# Mutating a minibinder against adenylyl-sulfate kinase

The target was a bacterial adenylyl-sulfate kinase.

Target sequence: MRQGTGFILWLTGMSGAGKSTLSRALRERLASVRAVEVLDGDEVRTWLSRGLGFSREDRDENVRRIGQVARLLGRHGVGVLVAAISPYRGSREEVRRMAAQEGIPFVEVYIQASLDALIARDVKGLYKKALAGEIPHFTGVSDPYEPPEAPEVTVRSDAEPVEAGVERTLEALRSRGLLGAAAA

Starting minibinder: QREDAGRRRLQIAIRIFRELAEMFDAAERAKSKGDDKDRKRRRDDDSEFLALLAAFLMKLIARLLASAARQ

Structure prediction before any mutation:
């Protein structure tokens, strides 16, 4: 059984793309085989990132704080599942670079869904309000989303079931020796 | 087998606890340096951040210890 190597699994994508769904499913599969912890961007904004807004500066600071906690946990053997929009490539790459400097594996999962699919599914009405100009700084509408250039995993949540994304992500972890001997 | 899994979780908990203690020590050293209002205000903000992070880490440590005891 391979023990002890922490890692950061970073799920990025627009609001409603399925980050929380995928992270929850992955946590359920991983908890029996290793220590795991989830850092959810919406939940983190209620405590760790309290007071940060949605300007570019504040979004980058949120990612930096999440990355700081993820690296702390990862250096001590925890598998960290981050689920955050994290829209700007530079701040995600900074976390990747810092993790690499500490020898912490960093696996980026791009959860891809077309804007049209997200608008059509708009369960909470957020996209409707953002398109009407009622929500400023809304990623994918009034603010940009910068896709990863070389994510380790891409999940097309508008074209495949969540189970396919789970299995593809687990295989990426397995091929890197991050799951140990037992199949998850 | 069972001993290995429990020992690993215990090791993780100990390492996180030690890093948390070092963070408090570093914060205490920073408090003794500052006298101006900007440094005091930043120190108070950093104290709130550290307290929130500590609460999170202590809950994680407790979960790891409970899991280790069952091993």
């Amino acid at each position: 059984m391979r023990q002890g190597t922490g890692f950061i699994l970073w799920l990025t994508g627009m609001s409603g793309a399925g980050k929380s769904t995928l992270s929850r499913a992955l946590r359920e599969r991983l908890a029996s085989v290793r220590a795991v912890e989830v850092l959810d961007g919406d939940e983190v904004r209620t405590w760790l990132s309290r007071g940060l807004g949605f300007s570019r500066e504040d979004r980058d600071e949120n990612v930096r704080r999440i990355g700081q906690v993820a690296r702390l946990l990862g250096r001590h053997g925890v598998g960290v599942l981050v689920a955050a929009i994290s829209p700007y490539r530079g701040s995600r790459e900074e976390v990747r670079r810092m993790a690499a400097q500490e020898g912490i594996p960093f696996v980026e999962v791009y959860i891809q869904a077309s804007l049209d699919a997200l608008i059509a599914r708009d369960v909470k009405g957020l996209y409707k309000k953002a398109l009407a100009g009622e929500i400023p700084h809304f990623t994918g509408v009034s603010d940009p989303y910068e896709p990863p250039e070389a994510p380790e995993v891409t999940v097309r949540s508008d074209a495949e079931p969540v189970e396919a994304g789970v299995e593809r992500t687990l295989e990426a972890l397995r091929s890197r020796g991050l799951l140990g001997a037992a199949a998850a | 087998q069972r001993e290995d899994a429990g020992r690993r979780r215990l090791q993780i908990a100990i390492r996180i606890f030690r890093e948390l203690a070092e963070m408090f020590d570093a914060a205490e050293r920073a408090k003794s340096k500052g006298d101006d209002k900007d440094r005091k205000r930043r120190r108070d903000d950093d104290s709130e951040f550290l307290a929130l992070l500590a609460a999170f880490l202590m809950k994680l440590i407790a979960r790891l210890l409970a899991s280790a005891a069952r091993q």

All structures and binding effects here were predicted by a model, so experiments might tell a different story.

## Round 1: M23F + L57M + R63H

M23F + L57M + R63H was predicted to be highly deleterious, and the variant could not be placed reliably on the target. In the starting binder, the first template, Leu57 rested against target Leu72, Met23 grazed that residue, and Arg63 formed a salt bridge with target Glu37. Histidine, shorter and mostly uncharged, probably could not keep that bridge, though any of the mutations could have contributed.

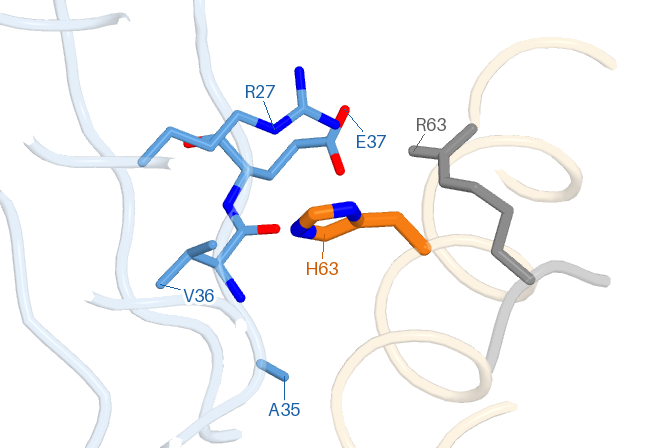
R63H overlaid on the template's pose near target Arg27 and Glu37, with the old side chain gray, the new one orange and target residues blue. Throughout, dashed lines are the polar contacts of just the one model drawn; the text goes by what most predictions agree on, which may be fewer bonds.

## Round 2: R9K + I12S + L52F

Predicted affinity was much lower with R9K + I12S + L52F, which gave no dependable binding mode. On the template's first helix, Arg9 skimmed the target around Arg34 and Ile12 met target Gly77; on its second, Leu52 lay against target Trp47. Serine may have removed useful nonpolar surface, or phenylalanine may have crowded the interface.

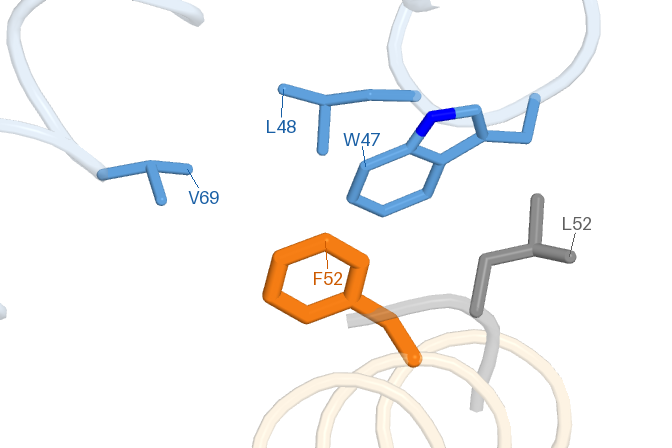
L52F overlaid on the template's pose beside target Trp47, Leu48 and Val69.

## Round 3: E19I + L52I + L57I

E19I + L52I + L57I was predicted to destabilize the complex severely, leaving its geometry uncertain. Binder Glu19, on the first helix, had made a salt bridge with target Arg75 and a hydrogen bond with target His76. Isoleucine can form neither, a plausible cause, although the two leucine replacements could also have mattered.

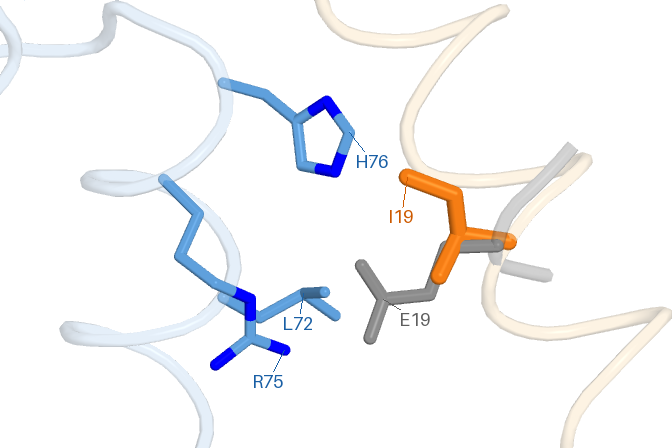
E19I with target Leu72, Arg75 and His76.

## Round 4: L57I

Alone, L57I was predicted to be beneficial, and this variant became the template. Where Leu57 on the binder's second helix had contacted target Leu72, Ile57 also reached Val69 and Leu73. Isoleucine branches closer to the backbone, a shape that apparently suited this hydrophobic face of a target helix.

The binder shifted too, bringing its Arg9 against target Ala35 and its Ile16 against target Leu72, while its Leu52 drew away from target Trp47. The benefit may have come partly from this repositioning. Round 3 had hidden a useful mutation inside a damaging combination.

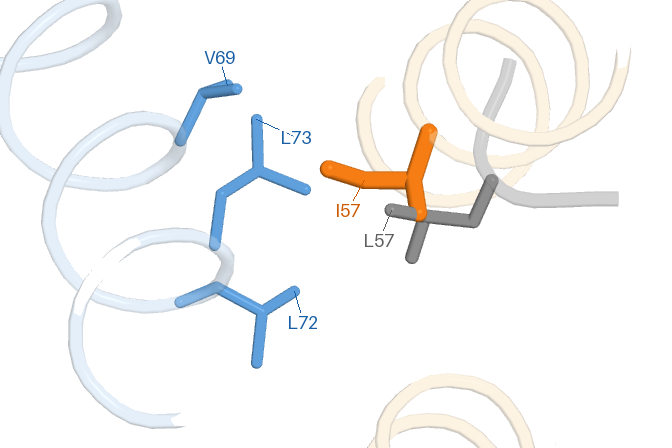
L57I with target Val69, Leu72 and Leu73.

## Round 5: E19K + K59N + L60A

Adding E19K + K59N + L60A was predicted to be very damaging, and no trustworthy pose emerged. Lysine put a positive charge where binder Glu19 had paired with target Arg75. Asparagine removed the charge that had linked binder Lys59 to target Glu43, and alanine truncated binder Leu60, which had covered target Glu37 and Leu39. Their individual costs could not be separated.

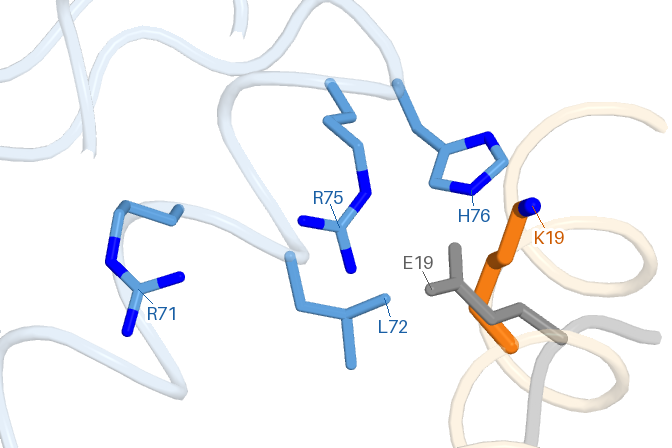
E19K near target Arg71, Leu72, Arg75 and His76.

## Round 6: R8E + F56V + L60M

With R8E + F56V + L60M, predicted affinity was far lower. Binder Phe56 had nestled among target Glu43, Val44, Trp47, Leu48 and Val69, whereas the smaller Val56 reached only Leu48. Binder Met60 contacted target Leu39 and Leu73, and position 8 stayed peripheral. Losing the aromatic ring seemed the likeliest cause, though it was not tested alone.

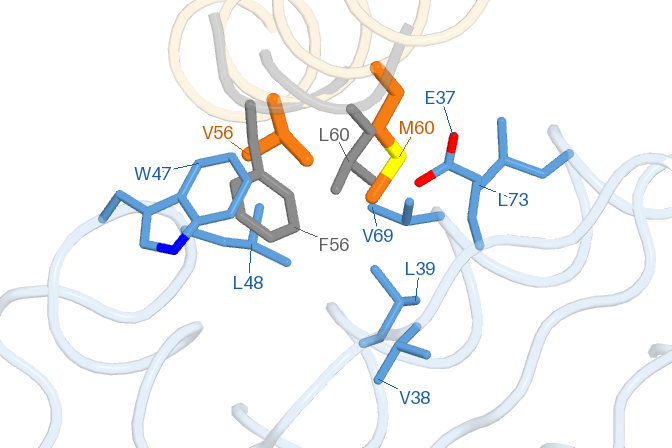
F56V + L60M among target residues including Leu39, Trp47, Leu48 and Leu73.

## Round 7: F56Y

F56Y was predicted to be neutral, so the template kept Phe56. Tyrosine preserved the ring's contacts, reached target Leu39 and hydrogen-bonded to target Glu43. These additions brought no clear gain, perhaps because taking a hydroxyl out of water offsets the bond it makes.

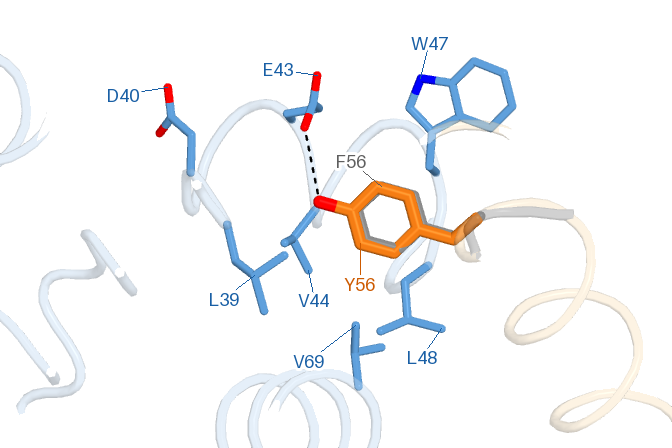
F56Y among target residues including Leu39, Glu43, Trp47 and Val69.

## Round 8: I12M + E19S + L52R

The combination I12M + E19S + L52R was predicted to be strongly deleterious. Binder Ser19 still hydrogen-bonded to target His76 but lost the bridge to Arg75. Binder Arg52 bonded to the target backbone at Trp47 and Arg50, yet sat near the latter's positive charge. Met12 lay against target Ala35 and Gly77, while binder Arg9 and Arg15 lost hydrogen bonds to the target backbone. Poorer charge pairing may have outweighed the new contacts.

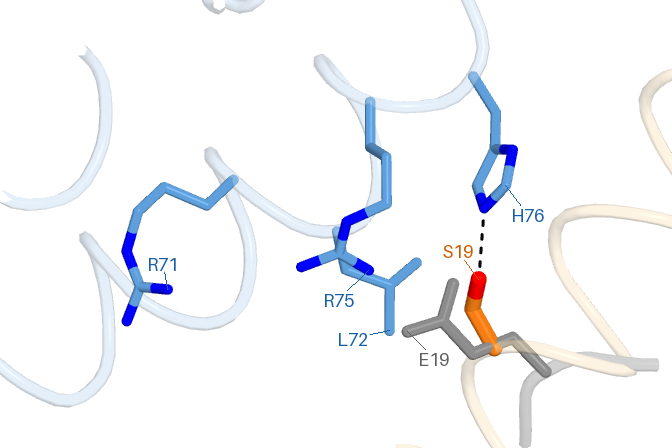
E19S beside target Arg71, Leu72, Arg75 and His76.

## Round 9: I12R

I12R lowered predicted affinity. Binder Ile12 had sat loosely among target Ala35, His76, Gly77 and Val78. Arginine hydrogen-bonded to target Gln3 and the His76 backbone, but binder Arg9 and Arg15 lost their own bonds to the target backbone. Another long, positive side chain may have unsettled this arginine-rich stretch of helix.

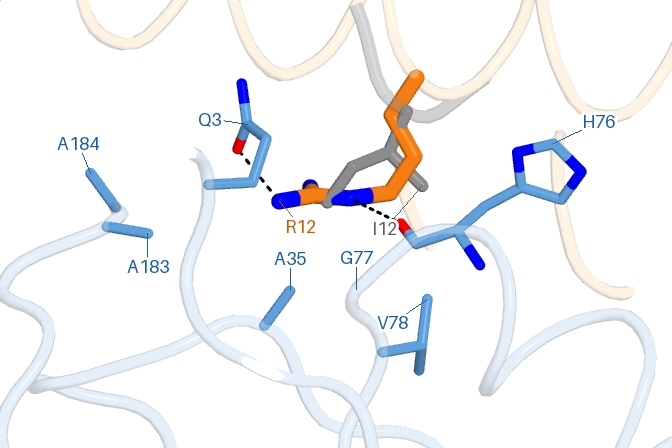
I12R with target residues including Gln3, Ala35, His76 and Val78.

## Round 10: R63Q

R63Q was predicted to destabilize the complex greatly. Binder Arg63 had formed salt bridges with target Glu37 and Glu43 and a hydrogen bond to the Val38 backbone. Uncharged glutamine only brushed Glu37, and binder Phe56 and Lys59 also lost packing against Glu43. This single mutation suggested that the acidic patch needed a long, positive partner.

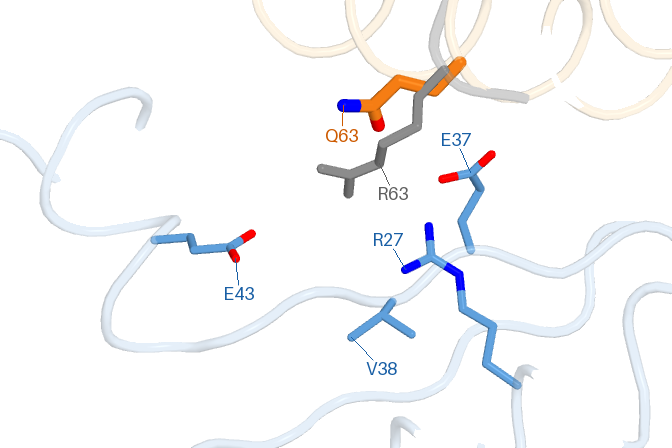
R63Q near target Arg27, Glu37, Val38 and Glu43.

## Round 11: E19D

E19D was predicted to be tolerated, with no clear gain, and was not carried forward. Although shorter, binder Asp19 kept both the salt bridge to target Arg75 and the hydrogen bond to His76. The carboxylate seemed to matter more than side-chain length.

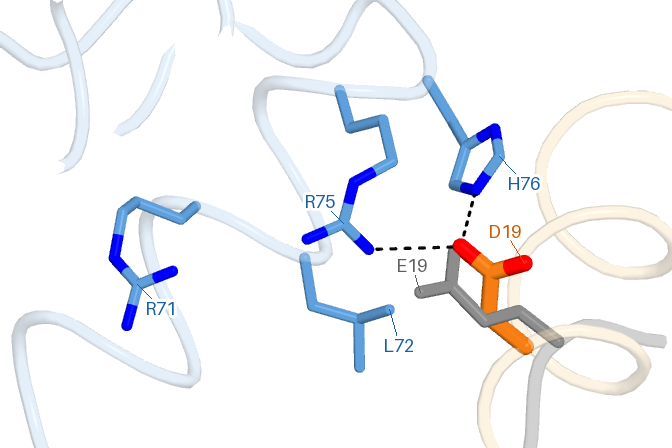
E19D alongside target Arg71, Leu72, Arg75 and His76.

## Round 12: R8Q + E19V + L60H

A large drop in predicted affinity followed R8Q + E19V + L60H, and the binder's placement was unresolved. Valine removed the acidic partner of target Arg75, while histidine put a polar ring where binder Leu60 had met target Leu39. Either seemed a likelier cause than losing binder Arg8, which had only grazed target Gln3.

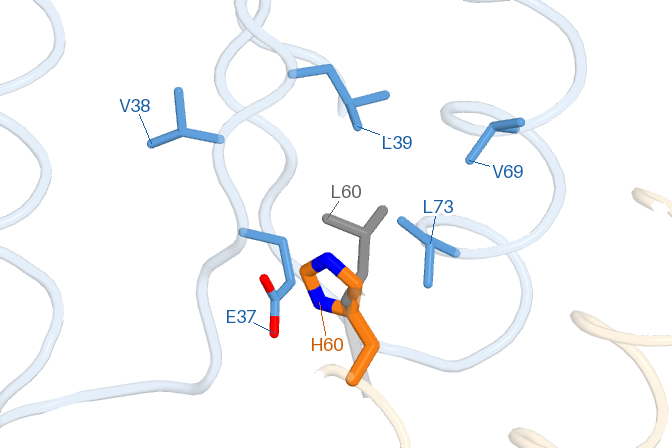
L60H with target Glu37, Val38, Leu39, Val69 and Leu73.

## Round 13: I12T

I12T was predicted to be severely damaging. Binder Thr12 settled against target His76, and binder Glu19 lost packing against target Arg75, but such modest changes did not explain so large an effect. Together with I12R, the result suggested a preference for a hydrophobic side chain here.

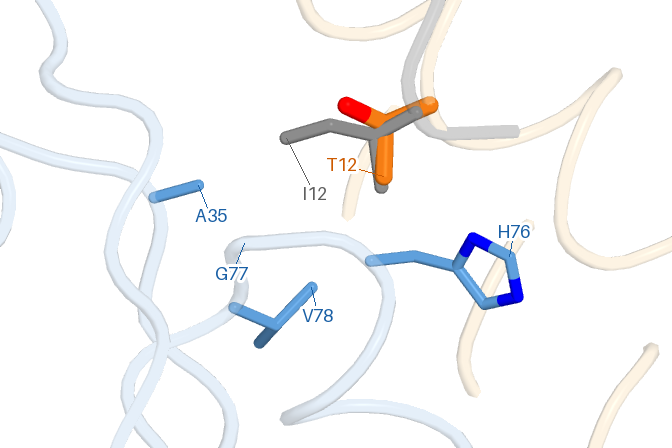
I12T beside target Ala35, His76, Gly77 and Val78.

## Round 14: I16V + E19D + F56Y

I16V + E19D + F56Y was predicted to be advantageous, and all three mutations entered the template. Binder Asp19 retained the links to target Arg75 and His76, and Tyr56 again hydrogen-bonded to target Glu43. The smaller Val16 left target Leu72 but stayed against His76, while binder Ile12 gained firmer contact with target Val78.

E19D and F56Y had each been neutral alone. Trimming position 16 may have let the first helix settle better, but without a separate test of I16V, the credit belonged to the combination.

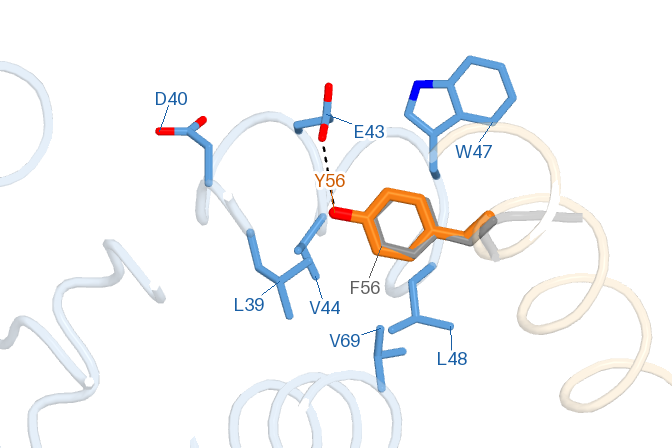
F56Y with target residues including Leu39, Glu43, Val44, Trp47 and Leu48.

## Round 15: I12R + D46Y + L52A

Against the updated template, I12R + D46Y + L52A gave much lower predicted affinity. The binder moved: its loop residue Tyr46 hydrogen-bonded to target Gln68, its Asp45 paired with target Arg65, and its Ala52 met target Trp47 and Leu48. However, Arg12 lost isoleucine's close fit against target His76 and Val78, and binder Arg9 and Arg15 also shed contacts. Gains around the loop apparently could not compensate for a loosened first helix.

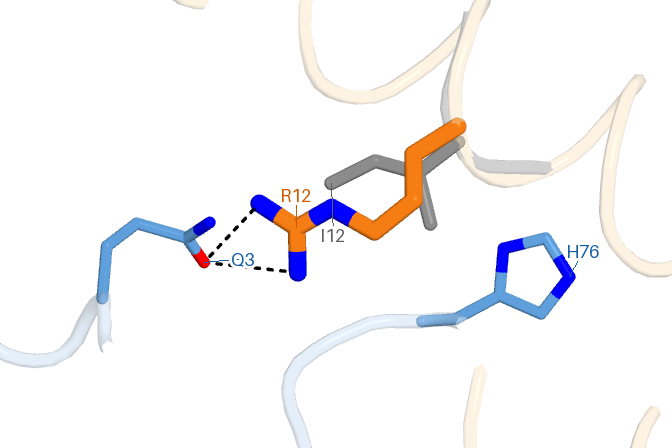
I12R near target Gln3 and His76, with the template overlaid on the variant's pose.

## Round 16: K59I

The predicted effect of K59I was neutral, and the template stayed unchanged. Binder Ile59 kept contact with target Trp47 but gave up lysine's salt bridge to Glu43. That bridge seemed dispensable, possibly because binder Arg63 also paired with this glutamate.

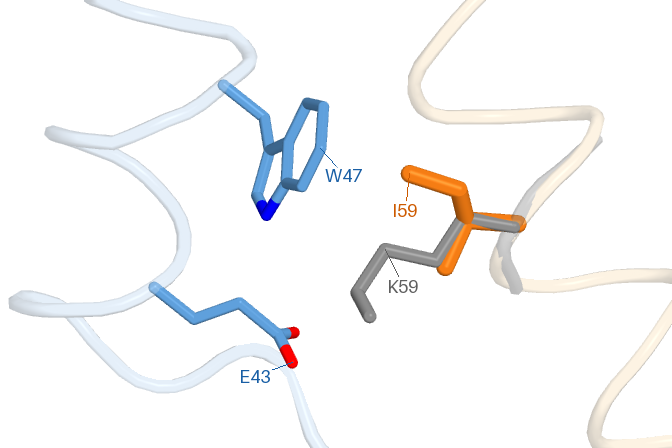
K59I with target Glu43 and Trp47.

## The final design and what the target favored

The best design came from round 14 and carried I16V + E19D + F56Y + L57I. Its predicted affinity was far higher than the starting binder's, and its interface was modelled with confidence.

Final sequence: QREDAGRRRLQIAIRVFRDLAEMFDAAERAKSKGDDKDRKRRRDDDSEFLALLAAYIMKLIARLLASAARQ

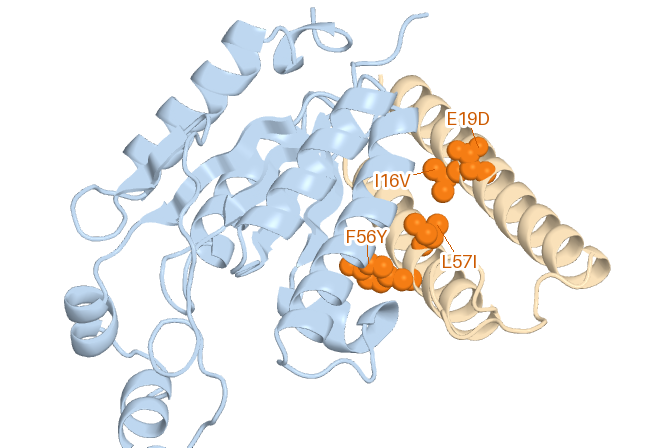
The final complex, with the target pale blue, the binder pale orange and side chains that differ from the start as orange spheres.

On the binder's second helix, the predictions favored an aromatic ring at position 56 among target Val44, Trp47, Leu48 and Val69, isoleucine at 57, and arginine at 63 facing target Glu37 and Glu43. Leucine remained at 60, against target Leu39, though its replacements were tested only in combinations.

On the first helix, they favored hydrophobic isoleucine at 12 near target Val78 and either acidic residue at 19 for target Arg75 and His76. Valine at 16 was favored in company with binder Asp19 and Tyr56.

The predictions argued most directly against polar or charged residues at binder position 12 and against neutralizing 63. Combined mutations also cautioned against shrinking 56 or removing the acid at 19. Salt bridges were not equally valuable: Lys59 could be replaced at little predicted cost, whereas replacing Arg63 was strongly disfavored.